Our target is a muconolactone isomerase domain-containing protein from Actinomycetes.

Here is its sequence: MSPTRNTAATPTFMVFATLRDDTDFAEFAALREDEQKQLEVLRSEGRIGAHYVSPARRATFLEIVADDEAQVAETLATLPFARFFDADVYPTTPPDPAEVAHRARS

And here is the minibinder we start from: SKEKRALLEILKEFFGLDLRPFADQFTADELNKVAMVLNKRYPPGKWEAMSEAEQQRALEEAIREVRANA

Computed backbone of the complex, before any changes:
Amino acid sequence: MSPTRNTAATPTFMVFATLRDDTDFAEFAALREDEQKQLEVLRSEGRIGAHYVSPARRATFLEIVADDEAQVAETLATLPFARFFDADVYPTTPPDPAEVAHRARS
Amino acid sequence: SKEKRALLEILKEFFGLDLRPFADQFTADELNKVAMVLNKRYPPGKWEAMSEAEQQRALEEAIREVRANA
């Protein structure tokens, strides 16, 4: 049952971010704790969802809840790691929560 | 050192450059410079596909390069 359907629901975007090859690793490591804290803030505010790191591809995938791509860019800019990545942004249709929950139970 | 451990962790976690088997061959300062050489030289996925012997040889070359430019 879905007694309320929010047709104005905020869109989702998948960010595909690749690490730059000129990254200073000492600088990266020094910002890691601040990055984790900011991700937690964004998550607590409902502004990010799924987050995956692919070390083999030097890439990350971050789901962002935002009104448009300009807001996605603003959200990314709050992350200390933003300087280390080149980001591509894709509007998405989020997966059906019922289907995701059903698969997790098996 | 804490600094070396932190660098080794992020290199594995984000860059696919697991250098932990070789940690006793360089200082933390050398590690940053060596890792920058390796990161530019080996595209994503290449390091993990190399044998440990190939990784050791590539690392020795990177260390020599860093030390020669010090």

Nothing here has been measured in the lab; the structures and all effects on binding are a model's predictions.

## Design 1: position 13

We begin with E to V at position 13, in the binder's first helix. The glutamate makes a salt bridge with target R32.

This design scores below the starting one, so we keep the original. Valine only grazes target P55, and nearby packing shifts, with binder F14 losing target F81. The likely cost is the salt bridge, which an uncharged side chain cannot make.

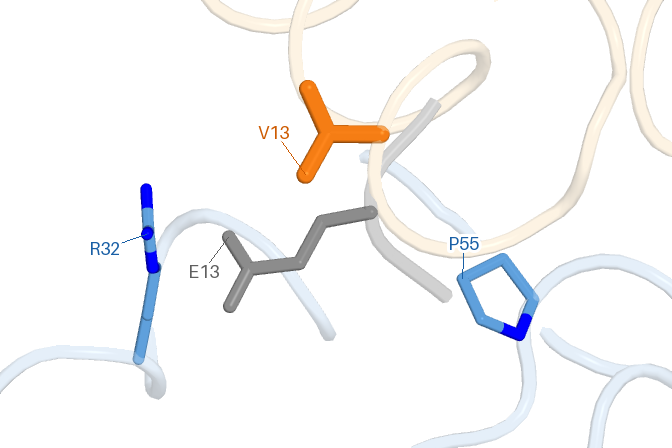
E to V at position 13, with the old side chain in gray, the new one in orange, and target R32 and P55 in blue. These views use one predicted model apiece and draw its polar contacts as dashes; the text goes by what most predictions agree on, which may be fewer bonds.

## Design 2: positions 10 and 36

Now we pair I to M at position 10 with M to Y at position 36. Binder I10 rests against target F25, F28 and A29, while M36 reaches F25 from the second helix.

By the model, this design is far less likely to bind than the start. It has no reliable placement on the target, so we cannot read new contacts. Either side chain may fit poorly around F25, and we keep neither.

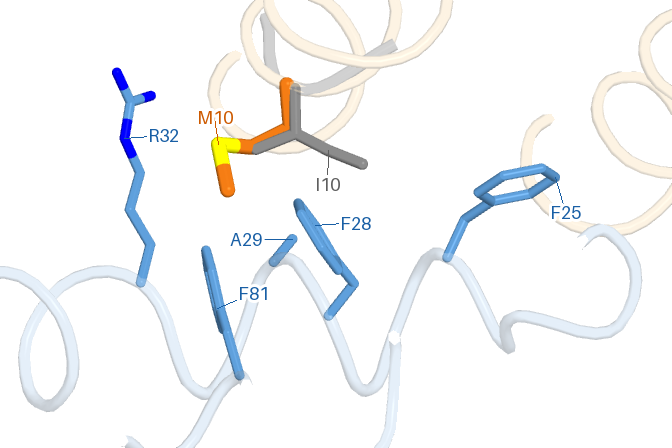
I to M at position 10, with target F25, F28, A29, R32 and F81.

## Design 3: position 11

Next comes L to E at position 11, where the leucine lies against target F25.

The design scores above the start and becomes the best design so far. Glutamate still touches F25, presumably through its carbon stem. Elsewhere, binder K40 gains a salt bridge with target D21, while binder N32 and M36 gain packing against target A26 and D24, respectively. The benefit may therefore be indirect, through a better-seated second helix. We carry E11 forward.

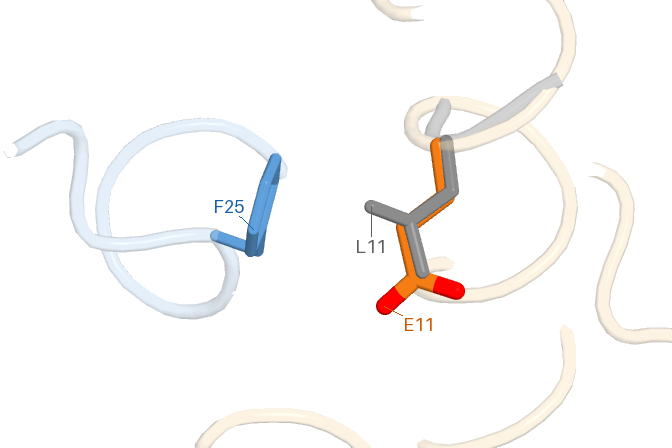
L to E at position 11, beside target F25.

## Design 4: positions 15 and 44

Here we have F to Y at position 15 and P to E at position 44. Binder F15 nestles among target L19, T23, F25, F28 and R58, and its backbone hydrogen-bonds to R58. P44, in a binder loop, leans on target R57 and R58.

The pair is predicted to bind far worse than design 3, with no dependable pose. Burying a hydroxyl among largely nonpolar neighbors could be costly, and so could loosening the loop by removing a proline.

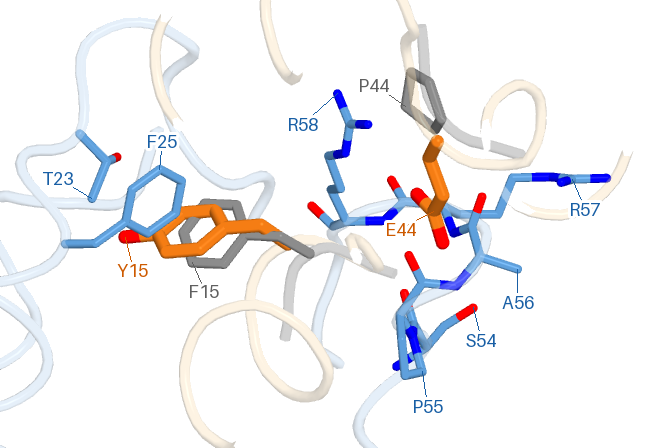
F to Y at position 15 and P to E at position 44, overlaid on the earlier pose near target T23, F25, R57 and R58.

## Design 5: position 48

Consider E to T at position 48, a loop residue that only brushes target A56.

It scores far below the best design so far, and the model cannot place it with confidence. So faint a contact does not explain the drop, though losing a negative charge near target R57 may matter.

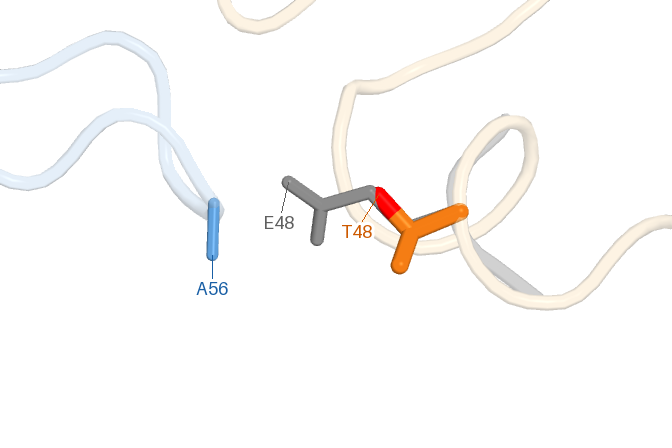
E to T at position 48, laid onto the earlier pose beside target A56.

## Design 6: position 16

We turn to G to W at position 16, just past the first helix. The glycine has only a glancing contact with target P55.

The model rates this design much less likely to bind than design 3 and leaves its position uncertain. Glycine permits backbone angles that other residues resist, so tryptophan may strain the loop, or simply lack room.

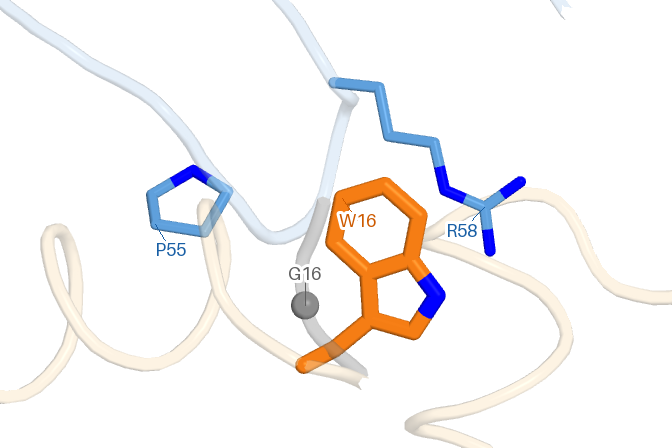
G to W at position 16, overlaid on the earlier pose with target P55 and R58.

## Design 7: position 42

This substitution is Y to R at position 42. The tyrosine sits in a loop and hydrogen-bonds to target R58 through its backbone.

Predicted binding is far worse than for the best design so far, and no clear pose emerges. Arginine has the same backbone atoms, but its charge may repel R58, or the loop may need the ring to hold its shape.

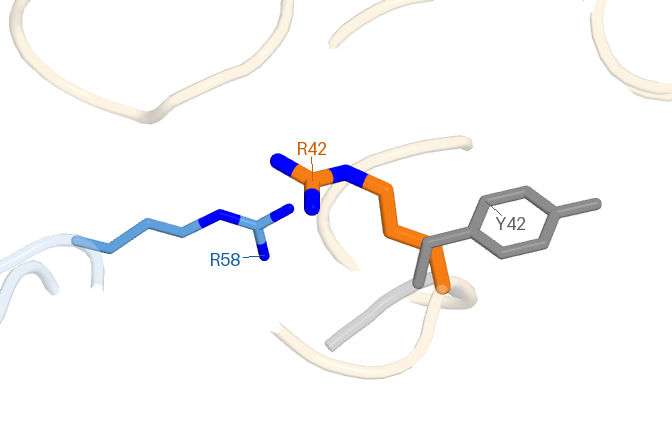
Y to R at position 42, set on the earlier pose next to target R58.

## Design 8: positions 15 and 39

Now take F to I at position 15 with N to E at position 39. Binder F15 contacts the patch around target F25, F28 and R58. Binder N39 touches F25 and hydrogen-bonds to target R58 and the backbone of D21.

Together they score far below design 3, without a trustworthy pose. Isoleucine, like tyrosine earlier, may be a poor stand-in for phenylalanine. Glutamate also cannot donate a hydrogen bond as asparagine's side chain can. We cannot separate the two effects.

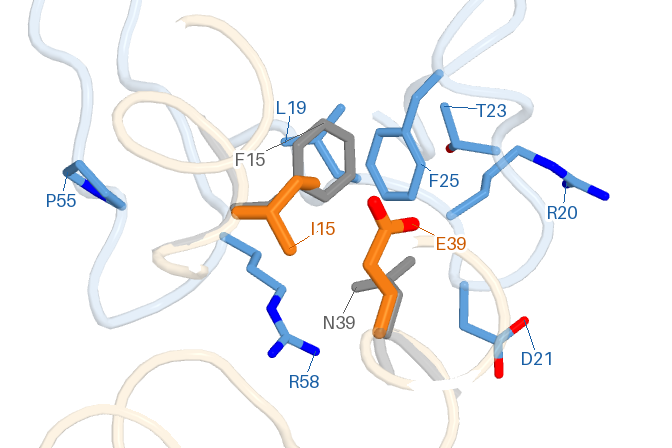
F to I at position 15 and N to E at position 39, overlaid on the earlier pose near target L19, D21, F25 and R58.

## Design 9: position 13

What about E to Q at position 13? This replaces the salt-bridge partner of target R32 with a neutral side chain of nearly the same shape.

The design is predicted to bind far worse than the best design so far, and its placement is unresolved. Because the shape changes so little, this suggests that the charge itself matters.

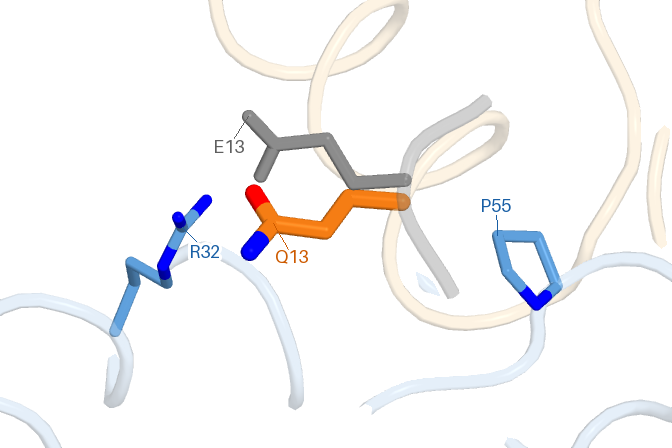
E to Q at position 13, laid onto the earlier pose with target R32 and P55.

## Design 10: positions 6 and 13

Here A to V at position 6 accompanies E to K at position 13. Binder A6 just reaches target A29, and E13 pairs with target R32.

This combination scores far below design 3, leaving no contacts we can trust. Lysine facing arginine would be expected to repel, although the valine may contribute too.

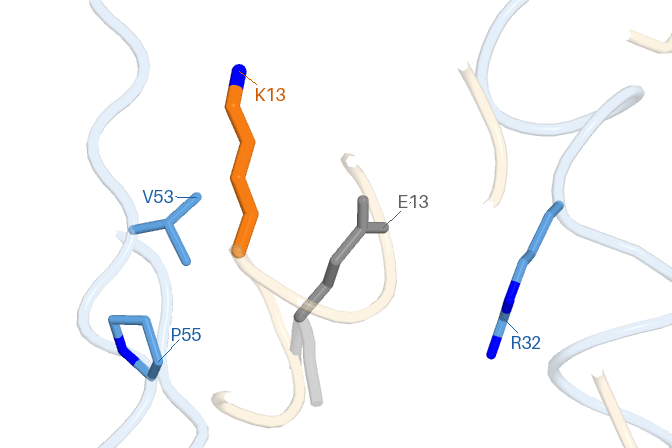
E to K at position 13, with target R32, V53 and P55.

## Design 11: position 13

With Y in place of E, an aromatic ring enters the site: the substitution is E to Y at position 13, where glutamate bridges to target R32.

By the model, binding is far less likely than for design 3, and the pose is again uncertain. Whatever packing a ring might offer apparently cannot replace the charge pair.

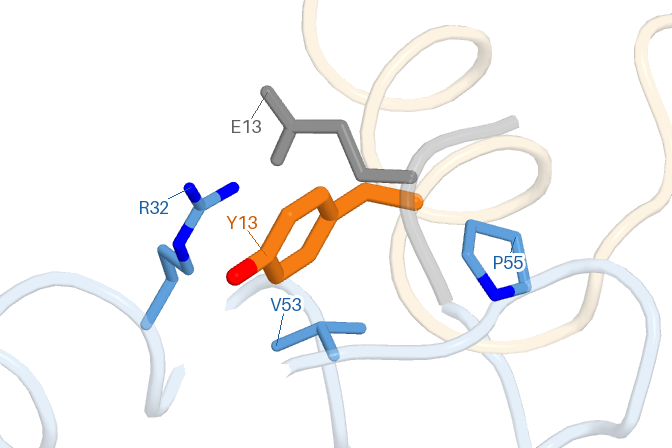
E to Y at position 13, overlaid on the earlier pose with target R32, V53 and P55.

## Design 12: position 43

We move to P to I at position 43, a loop proline that skims target R58.

The result scores far below the best design so far, with no settled pose. That light contact does not account for it. Perhaps proline's rigidity helps present the neighboring Y42 backbone to R58.

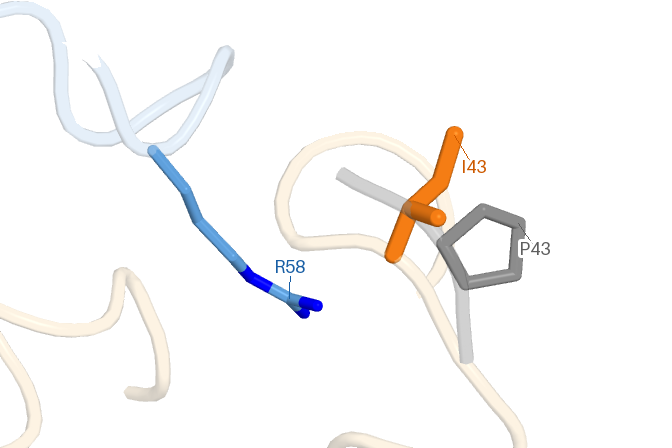
P to I at position 43, set on the earlier pose beside target R58.

## Design 13: positions 35 and 53

This design combines A to L at position 35 with A to E at position 53. Binder A35, in the second helix, touches target F25. A53, in the third, has no lasting contact with the target.

It scores far above design 3 and becomes the best design so far. L35 sits against F25, while E53 still makes no steady contact. Binder F14 gains target L19, F25 and P55 and lets go of V53. Binder E11 loses F25, and binder L7 loses target A26.

Leucine plausibly fills the space beside F25 more fully than alanine, but neither substitution is tested alone, so neither can take the credit. Both go forward with E11.

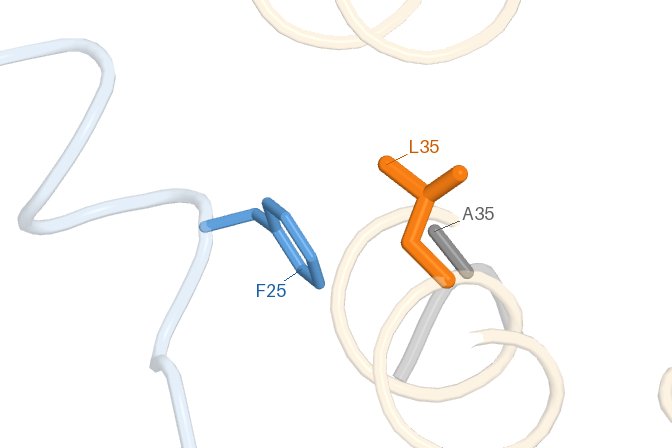
A to L at position 35, beside target F25.

## Design 14: position 40

Next is K to E at position 40. The lysine lies against target D21 and forms a salt bridge with it.

The model predicts much worse binding than for design 13 and offers no reliable pose. The likely reason is that an attraction has become a repulsion between two acids.

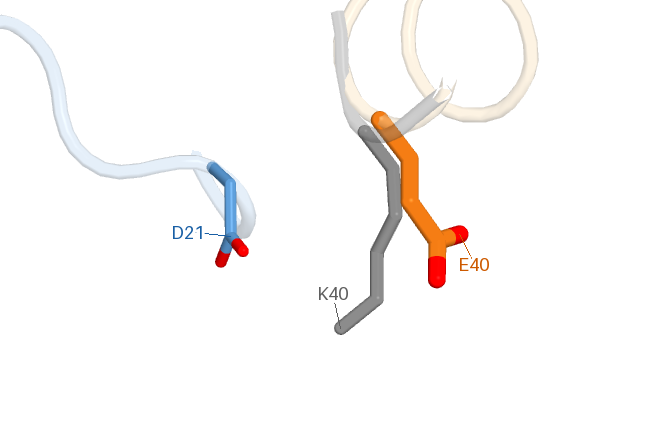
K to E at position 40, laid onto the earlier pose with target D21.

## Design 15: position 13

Now we look at E to R at position 13, where the glutamate still pairs with target R32.

This design scores far below design 13 and cannot be confidently placed. Every replacement tried here removes the negative charge, which is probably their shared problem. The contacts do not tell us why valine costs less than the others.

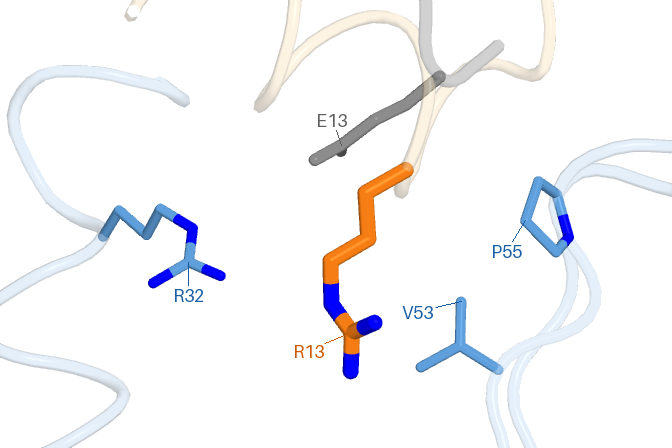
E to R at position 13, with target R32, V53 and P55.

## Design 16: positions 10 and 40

Here I to E at position 10 joins K to E at position 40. Binder I10 covers target F25, F28 and A29, and K40 bridges to target D21.

Compared with design 13, the pair is far less likely to bind, by the model, and has no clear pose. A charge probably suits that nonpolar patch poorly, but the position 40 substitution causes a large drop by itself, so we cannot judge position 10 separately.

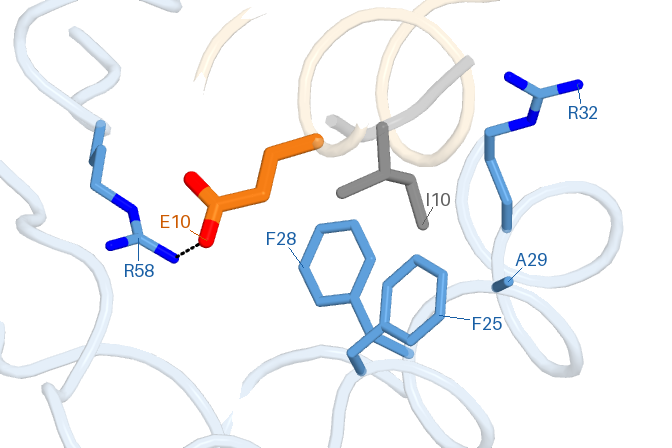
I to E at position 10, with target F25, F28, A29, R32 and R58.

## What this target wants

The best design overall is design 13, which is predicted to bind far better than the start and has a confidently modelled interface. It carries L to E at position 11, A to L at position 35 and A to E at position 53.

Here is its sequence: SKEKRALLEIEKEFFGLDLRPFADQFTADELNKVLMVLNKRYPPGKWEAMSEEEQQRALEEAIREVRANA

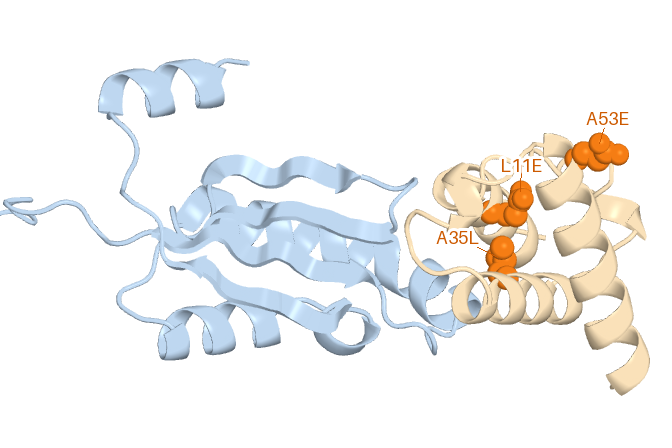
The whole final complex, with the target in pale blue, the binder in pale orange, and side chains that differ from the start as orange spheres.

The predictions favor a nonpolar cradle for target F25, built from binder L7, I10, F14, L35 and M36, with I10 and F14 also covering target F28. Leucine at 35 is favored in company with glutamate at 53. Position 11 scores better with glutamate than leucine, though it no longer touches F25 in the final complex.

Around that core, they favor matched charges: an acid at 13 for target R32, a lysine at 40 for target D21, and an acid at 48, which forms a salt bridge with target R57 in the final complex. Asparagines supply hydrogen bonds, binder N32 to target D24 and the backbone of F25 and A26, and binder N39 to target R58 and now the backbone of R20. Binder F15 and the backbone of Y42 also engage R58.

The predictions argue against removing the negative charge at 13 or 48, reversing the charge at 40, or making the loop substitutions tried at G16, Y42 and P43. Substitutions at 10, 15, 36, 39 and 44 are seen only in low-scoring pairs, so keeping those residues is the cautious choice. In short, the model favors a binder that encloses F25, answers the surrounding charges, and keeps its loop residues, even those that hardly touch the target.